A binder for this site on a BTB domain-containing protein from the Closterium peracerosum-strigosum-littorale complex had to satisfy two kinds of chemistry at once. The site's helices offered nonpolar and aromatic side chains, which favor burial, while among and beside them lay charged groups and loop backbone, which need water or a polar partner. The binder was a nanobody of 115 residues, numbered here sequentially along the chain.

Target sequence: MFSSGFQEERSRLVQIQDMDRATLKLLLAFMYSGVLDMTSAKSRELELLNAADKYGVEELKQYLELPLCALLSTVNAFELLRASERHDVPHLKEASVEHIIHKMDREESAIILKEMMFGDDMTERVLAGTIMERLWLSKP

Starting nanobody: QVQLQESGGGLVQAGGSLRLSCAASGSISSDNLMTWYRQAPGKQREWVATMLSDGDTIYASSVEGRFTLSRDNAKNTVYLQMNSLKPEDTAVYYCNLIQEKRQYWGQGTQVTVSS

In silico complex, binder last:
């Protein structure tokens, strides 16, 4: 059911407009200079990846992989894995998989992988399958 | 499938004004970016200003307050009003359209600001 007064939709629209302006300035500056101002891009890496993918700026997508890999942590590894699949950035995807396999507690990652495998999202199941296959092949 | 034509360039004294036009023809998506870039001899291409499909505008700091974008949706034309022109604004001005992950460029229009 759709409602014009739905607060979540209005909040999302306002946030998108605000992020798009600052993020678009960084995207546009990159397109003509080939250089990203890393100070201005701090805390905007995922938004900028999304904008670069939306507008087909493949060089910026590749440029962002190293900064995003440097941000990998146990708390964000699955988020970055999902973003890497959504935006087709394979170095980040591989780094995210490696982090989940080698840096996360196996019991904690297994809970998340089980939820992904048995959920109703095909992309989630494919990602979980990729990790499970890597874990199988790495058995002692 | 999309063609862009810039017009309105020319020679003007410092402090003067010019209005550039970028007319788009062909299949124009409702979700697009129309951007002005400029390139002076011997320098890298510089972003100037962008019009979003919803009419919002963004300006480079070097031109903010002096340049204004506007749009005529019936003509698929974006205008760049350039006021308080300085010699350093001298450049070839290019119109760019991004839509559906493709870029289209016009041939450019020369703007020359004499002191």
């Amino acid at each position: 059911m759709f409602s014009s007064g739905f607060q979540e939709e209005r909040s999302r629209l306002v946030q998108i407009q605000d992020m798009d302006r600052a993020t678009l300035k960084l995207l546009l500056a990159f397109m003509y200079s080939g250089v990203l101002d890393m100070t201005s891009a701090k805390s905007r890496e995922l938004e900028l990846l999304n904008a670069a993918d939306k507008y087909g700026v493949e060089e910026l997508k590749q440029y962002l992989e190293l900064p995003l890999c440097a941000l990998l942590s146990t708390v964000n590894a699955f988020e970055l894995l999902r973003a890497s699949e959504r935006h087709d950035v394979p170095h980040l995807k591989e780094a995210s998989v490696e982090h989940i396999i080698h840096k996360m507690d196996r019991e904690e990652s297994a809970i998340i992988l089980k939820e992904m495998m048995f959920g109703d999202d095909m992309t989630e199941r494919v990602l979980a399958g990729t990790i499970m296959e890597r874990l199988w092949l790495s058995k002692p | 499938q999309v063609q862009l034509q810039e017009s309105g360039g020319g020679l003007v004294q410092a402090g003067g004004s010019l209005r550039l036009s970028c007319a788009a023809s062909g299949s124009i998506s409702s979700d697009n970016l129309m951007t002005w870039y400029r390139q002076a001899p011997g320098k890298q291409r510089e972003w100037v200003a962008t019009m979003l499909s919803d009419g919002d505008t963004i300006y480079a700091s070097s031109v903010e307050g002096r340049f204004t974008l506007s749009r005529d949706n019936a003509k698929n034309t974006v205008y760049l009003q350039m006021n308080s022109l300085k010699p350093e604004d001298t450049a070839v001005y290019y119109c760019n359209l991004i839509q559906e992950k493709r870029q289209y460029w016009g041939q450019g229009t020369q703007v020359t600001v004499s002191s």

All structures and binding effects below were model predictions, and experiments might show otherwise.

In the starting design, which served as the first lead, the nanobody's Leu33, Trp47, Thr50, Leu52, Ile58 and Ile98 covered a target patch that included Leu24, Leu28, Met31 and Tyr55. Its Asp31, Asp56 and Lys101 formed salt bridges with the target's Lys54, Arg21 and Asp53, respectively. Each variant was built on the current lead and compared with it.

## Variant 1: position 101

Mutating lysine 101 to leucine, in CDR3, lowered predicted affinity, and the starting design remained the lead. The lysine had paired with the target's Asp53 while lying against Tyr55 and Gly56. Leucine could supply hydrocarbon but no charge, so the missing salt bridge was a plausible cause, although the variant could not be placed reliably on the target.

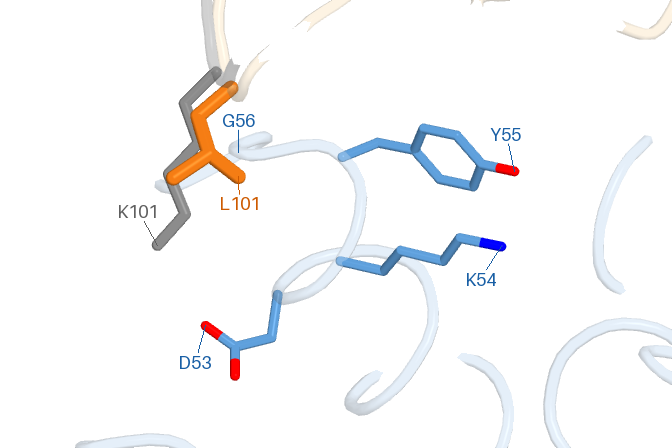
Lysine 101 to leucine near the target's Asp53, Lys54 and Tyr55, with the old side chain in gray, the new in orange and target residues in blue. The close-ups each come from a single predicted structure, whose polar contacts are dashed; the text goes by what most predictions agree on, which may be fewer bonds.

## Variant 2: positions 31 and 35

Aspartate 31 to tyrosine and threonine 35 to asparagine, both in CDR1, made the nanobody less likely to bind, by the model. Neither was kept. The first mutation removed the charge that paired with the target's Lys54, and the second put a polar amide where threonine had grazed the target's Leu28. Either could have been costly, and no dependable structure emerged to distinguish them.

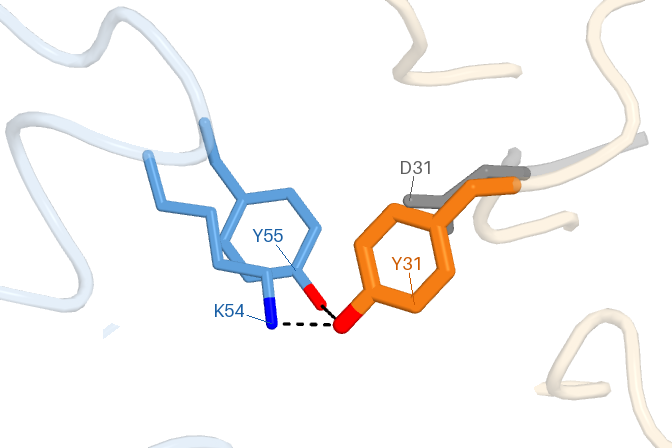
Aspartate 31 to tyrosine beside the target's Lys54 and Tyr55.

## Variant 3: positions 31 and 59

Aspartate 31 to leucine, combined with tyrosine 59 to phenylalanine in CDR2, was expected to reduce affinity, so the lead stood. Tyr59 had made only glancing contact with the target's Lys25, whereas Asp31 had held the salt bridge to Lys54. That charge pair may have mattered in the starting arrangement, but the variant's own placement was uncertain.

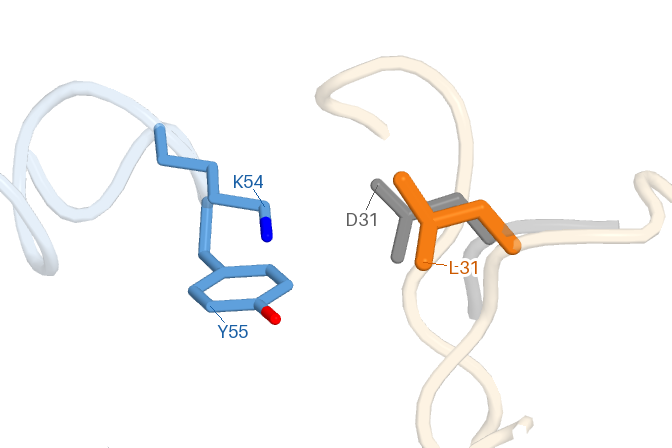
Aspartate 31 to leucine, overlaid on the lead's pose, with the target's Lys54 and Tyr55.

## Variant 4: positions 58, 59 and 98

Three mutations came together: isoleucine 58 to glutamine, tyrosine 59 to phenylalanine and isoleucine 98 to tryptophan. Predicted affinity was higher, and this variant became the current lead.

In CDR2, Ile58 had rested against the target's Arg21, Leu24 and Lys25. Glutamine retained the first two contacts and added hydrogen bonds to the backbone of Met19 and Arg21, while Phe59 only brushed Arg21. In CDR3, Ile98 had contacted the target's Met31 and Tyr55. Tryptophan kept Met31, reached Val57 and formed a hydrogen bond to the Tyr55 backbone. Gln58 and Trp98 thus each combined packing with a polar anchor, though their contributions could not be separated.

The whole nanobody also shifted. Its Leu33 gained contact with the target's Met31, Trp47 with Arg21, and Thr50 with Leu24. Its Tyr37 and Trp47 left the target's Tyr32, and the salt bridge from Asp31 to Lys54 was lost.

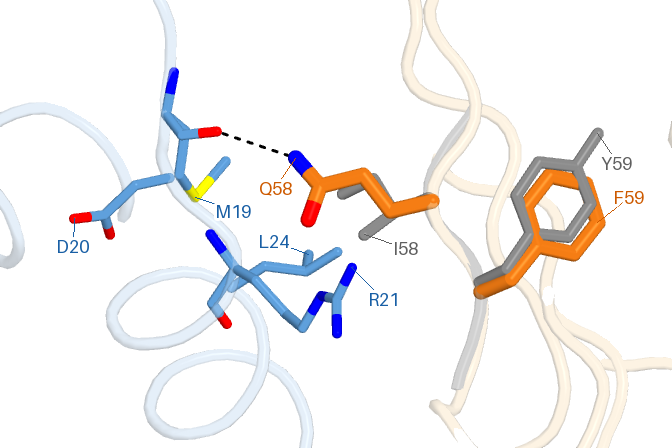
Isoleucine 58 to glutamine and tyrosine 59 to phenylalanine near the target's Met19, Arg21 and Leu24, with the old binder overlaid on the new pose.

## Variant 5: positions 33 and 98

With leucine 33 to valine and tryptophan 98 to leucine, predicted affinity fell sharply, and both mutations were discarded. The original side chains had each engaged the target's Met31 and Tyr55. Shrinking both probably left that surface poorly covered, and leucine could not replace the indole's hydrogen bond, but the model offered no trustworthy complex to confirm this.

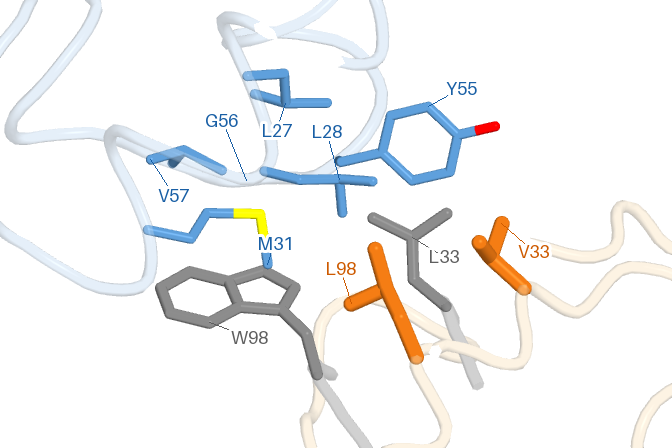
Tryptophan 98 to leucine and leucine 33 to valine around the target's Met31, Tyr55 and Val57.

## Variant 6: position 103

Glutamine 103 to methionine, in CDR3, was expected to enhance affinity and was carried forward. Glutamine had lain against the target's Met31 and hydrogen bonded to its backbone. Methionine kept the packing and gave up the bond. A flexible, nonpolar side chain apparently suited this spot better, perhaps because it cost less to remove from water than an amide.

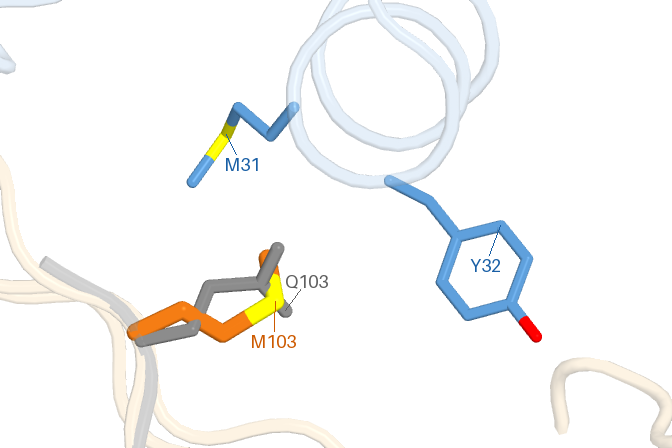
Glutamine 103 to methionine beside the target's Met31 and Tyr32, with the old binder overlaid on the new pose.

## Variant 7: positions 31 and 54

Aspartate 31 to leucine, now paired with aspartate 54 to threonine, made binding more likely, by the model. Both entered the lead. Since the shift in variant 4, Asp31 had only skimmed the target's Lys54 and Tyr55, and leucine packed against both. In CDR2, Asp54 had sat near the target's Asp18, and threonine replaced that like-charge approach with neutral contact. The nanobody's Leu52 also traded the target's Leu24 for Met19.

Leu31 had been part of a weaker prediction in variant 3, when it displaced a salt bridge. Here there was none to lose, which might explain the difference, although relief of repulsion at Asp18 could equally have supplied the gain.

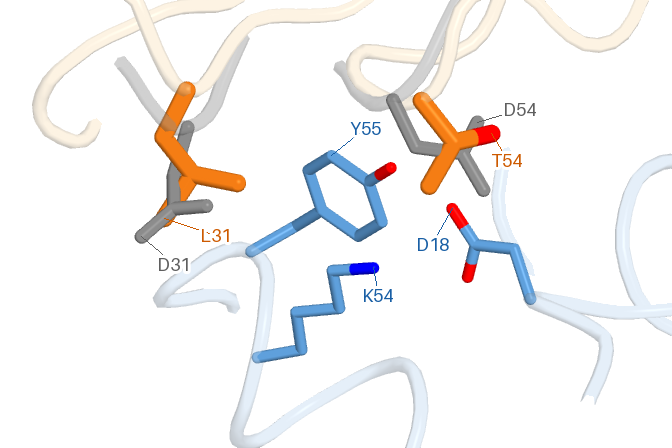
Aspartate 31 to leucine and aspartate 54 to threonine with the target's Asp18, Lys54 and Tyr55.

## Variant 8: position 58

Predicted affinity was lower after mutating glutamine 58 to asparagine, so glutamine stayed. Asparagine still touched the target's Leu24 but lost the packing on Arg21 and the hydrogen bonds to the Met19 and Arg21 backbone. Nearby, the nanobody's Leu52 left Met19, and its Ser53 lost a backbone hydrogen bond to Tyr55. With the same amide on a chain one carbon shorter, the likely problem was reach.

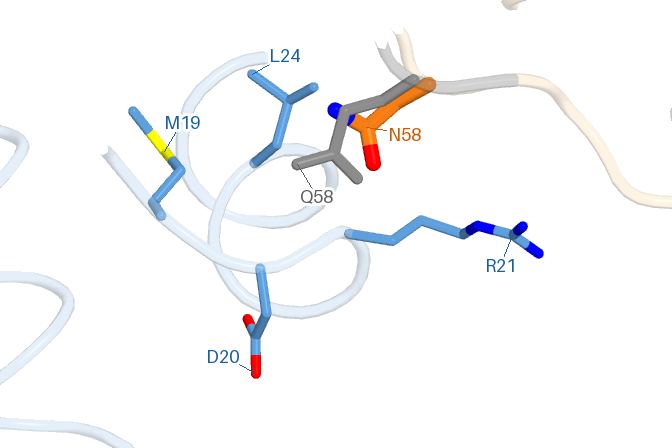
Glutamine 58 to asparagine near the target's Met19, Arg21 and Leu24.

## Variant 9: positions 58, 59 and 98

Glutamine 58 to serine, phenylalanine 59 to tyrosine and tryptophan 98 to phenylalanine left the nanobody much less likely to bind, by the model, and the lead was unchanged. No convincing pose was found. Serine was presumably too short to reach the target's Met19 and Arg21 backbone, and phenylalanine lacked the NH that had bonded to Tyr55. Phe59 had by then bonded to Arg21 through its own backbone, which tyrosine could in principle also do.

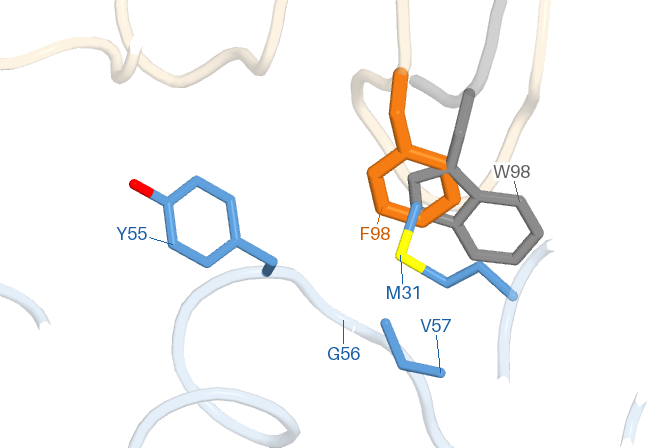
Tryptophan 98 to phenylalanine among the target's Met31, Tyr55 and Val57.

## Variant 10: positions 35 and 59

Threonine 35 to methionine with phenylalanine 59 to tryptophan was expected to reduce affinity greatly and was set aside. Methionine turned a marginal contact with the target's Leu28 into real packing, but Trp59 lost the backbone hydrogen bond to Arg21. The nanobody's Leu52 also left Met19, and Ser53 lost its backbone bond to Tyr55. The added bulk at one or both positions may have disturbed CDR2.

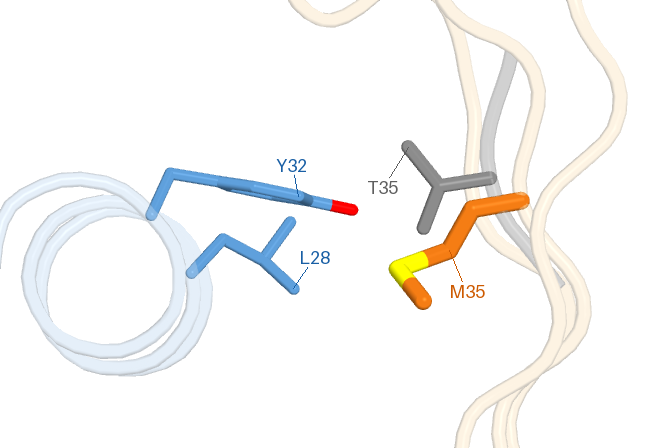
Threonine 35 to methionine beside the target's Leu28 and Tyr32.

## Variant 11: position 52

Trimming leucine 52 to alanine lowered predicted affinity, and leucine was retained. It had packed against the target's Asp18 and Met19, whereas alanine made only faint contact with Asp18 and Tyr55. The nanobody's Asp56 gained contact with Gln17, but Ser53 lost its hydrogen bonds to Tyr55, and Gln58 its bond to Arg21. Leu52 therefore seemed to help position its neighbors.

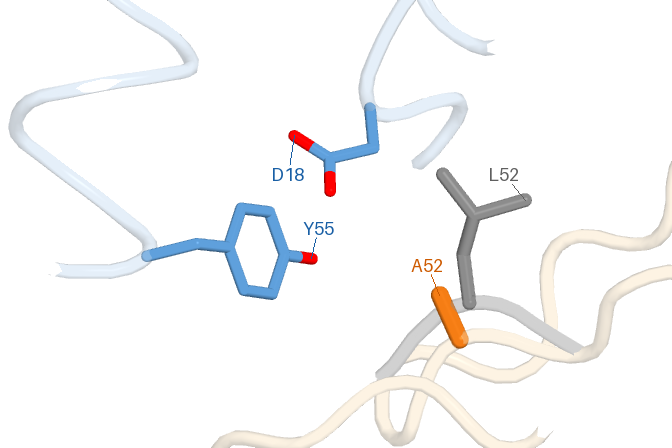
Leucine 52 to alanine near the target's Asp18 and Tyr55, with the old binder overlaid on the new pose.

## Variant 12: position 33

Leucine 33 to tyrosine gave much lower predicted affinity and was not adopted. Leucine had fitted against the target's Met31 and Tyr55. A rigid ring with a polar tip was probably too large for that space, though the variant yielded no reliable pose in which to see a clash.

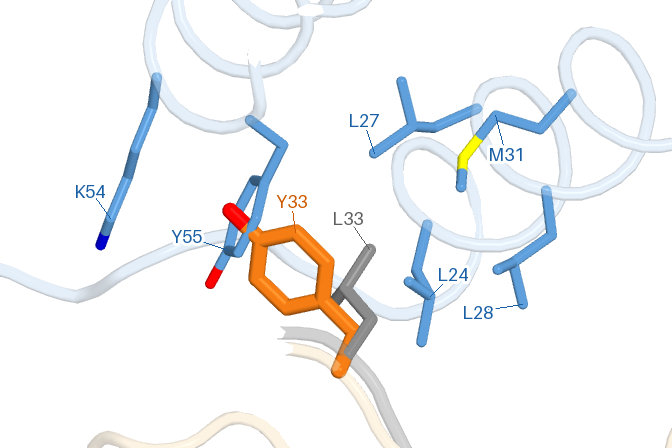
Leucine 33 to tyrosine, overlaid on the lead's pose, among the target's Leu28, Met31 and Tyr55.

## Variant 13: positions 33 and 53

Leucine 33 to isoleucine together with serine 53 to glycine was expected to enhance affinity, and the pair joined the lead. Isoleucine preserved the contacts with the target's Met31 and Tyr55. Glycine surrendered serine's hydrogen bonds to Tyr55, but elsewhere in CDR2, Leu52 gained packing on Tyr55, Thr54 hydrogen bonded to the target's Asp18, and Asp56 reached Gln17. Glycine may have let the loop settle more closely, although neither mutation was tested alone.

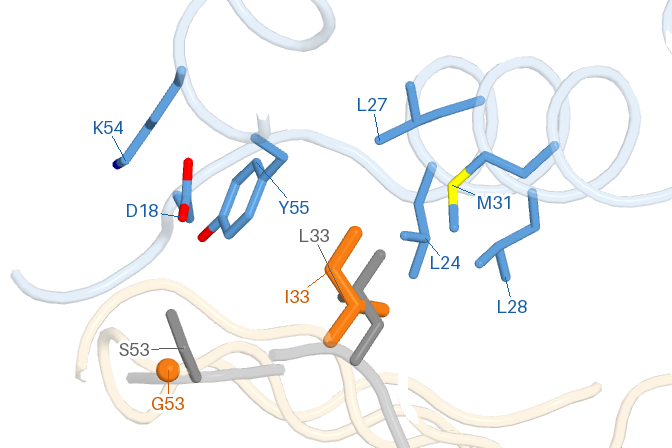
Leucine 33 to isoleucine and serine 53 to glycine with the target's Asp18, Met31 and Tyr55.

## Variant 14: positions 52, 53 and 103

The combination of leucine 52 to serine, glycine 53 to leucine and methionine 103 to leucine was far less likely to bind, by the model, and none was retained. Serine removed most of the side chain that had contacted the target's Asp18, Met19 and Tyr55. Leu53 added bulk near Tyr55, and Leu103 put a branched chain where methionine had met the target's Met31. Without a credible structure, the loss could not be apportioned.

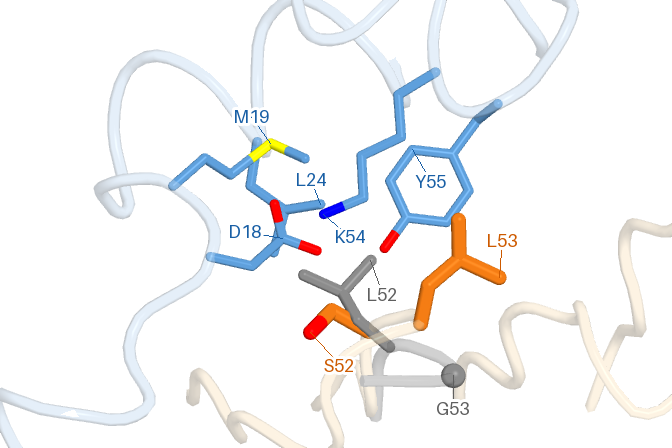
Leucine 52 to serine and glycine 53 to leucine, overlaid on the lead's pose, near the target's Asp18, Met19 and Tyr55.

## Variant 15: position 52

Predicted affinity dropped steeply with leucine 52 to tyrosine, so the lead again stood. The ring kept contact with the target's Asp18 and Met19 but exchanged Tyr55 for Leu24. Although the nanobody's Lys101 gained contact with Gly56, its Ile33 left Met31, Thr54 lost its bond to Asp18, and Asp56 left Gln17. Together with the alanine result, this suggested that position 52 needed an intermediate size.

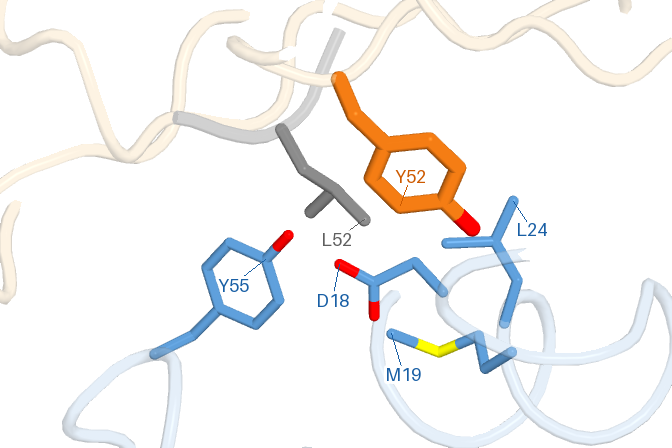
Leucine 52 to tyrosine among the target's Asp18, Met19, Leu24 and Tyr55.

## Variant 16: positions 31, 52 and 103

Leucine 31 to arginine, leucine 52 to phenylalanine and methionine 103 to phenylalanine were together expected to reduce affinity severely, and were dropped. Leu31 had packed on the target's Lys54 and Tyr55, so arginine risked repulsion from the lysine. The two rings may have crowded the target's Met19 and Met31, where aliphatic chains had fitted. These remained inferences, since the complex could not be modelled with confidence.

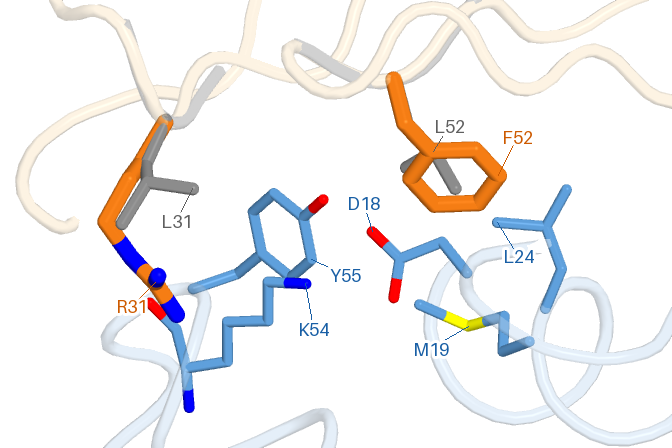
Leucine 52 to phenylalanine and leucine 31 to arginine, overlaid on the lead's pose, near the target's Met19, Lys54 and Tyr55.

## The resulting design

Variant 13 was the best overall. It carried Leu31, Ile33, Gly53, Thr54, Gln58, Phe59, Trp98 and Met103 as its changes from the start. Its predicted affinity was much higher than the starting design's, with moderate confidence in the modelled interface.

Final nanobody: QVQLQESGGGLVQAGGSLRLSCAASGSISSLNIMTWYRQAPGKQREWVATMLGTGDTQFASSVEGRFTLSRDNAKNTVYLQMNSLKPEDTAVYYCNLWQEKRMYWGQGTQVTVSS

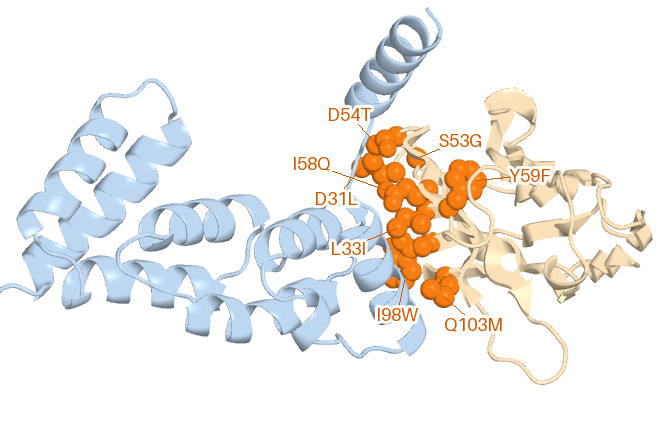
The whole final complex, with the target in pale blue, the nanobody in pale orange and side chains that differ from the start as orange spheres.

## What the predictions favored

Around the target's Met31 and Tyr55, the predictions favored closely fitted nonpolar side chains: leucine at binder position 31, isoleucine at 33, methionine at 103, and tryptophan at 98, which also bonded to the target backbone. Framework residues extended the interface, with Trp47 on the target's Arg21, Lys25 and Leu28, Trp105 on Tyr32, and Glu64 in a salt bridge with Arg21.

Along the target's Gln17 to Arg21, they favored polar groups with the right reach. The binder's Gln58 and Asp56 bonded to target backbone, Phe59 bonded to Arg21 through its own backbone, and neutral Thr54 bonded to Asp18. Leu52, with glycine beside it, linked this region to the target's Tyr55.

The predictions argued against tyrosine at binder position 33, alanine or tyrosine at 52, a shorter amide at 58 and, in the starting arrangement, leucine in place of Lys101. Less directly, because the evidence came from combined mutations, they discouraged shrinking Trp98, enlarging positions 35 and 59 together, and placing like charges beside the target's Asp18 or Lys54.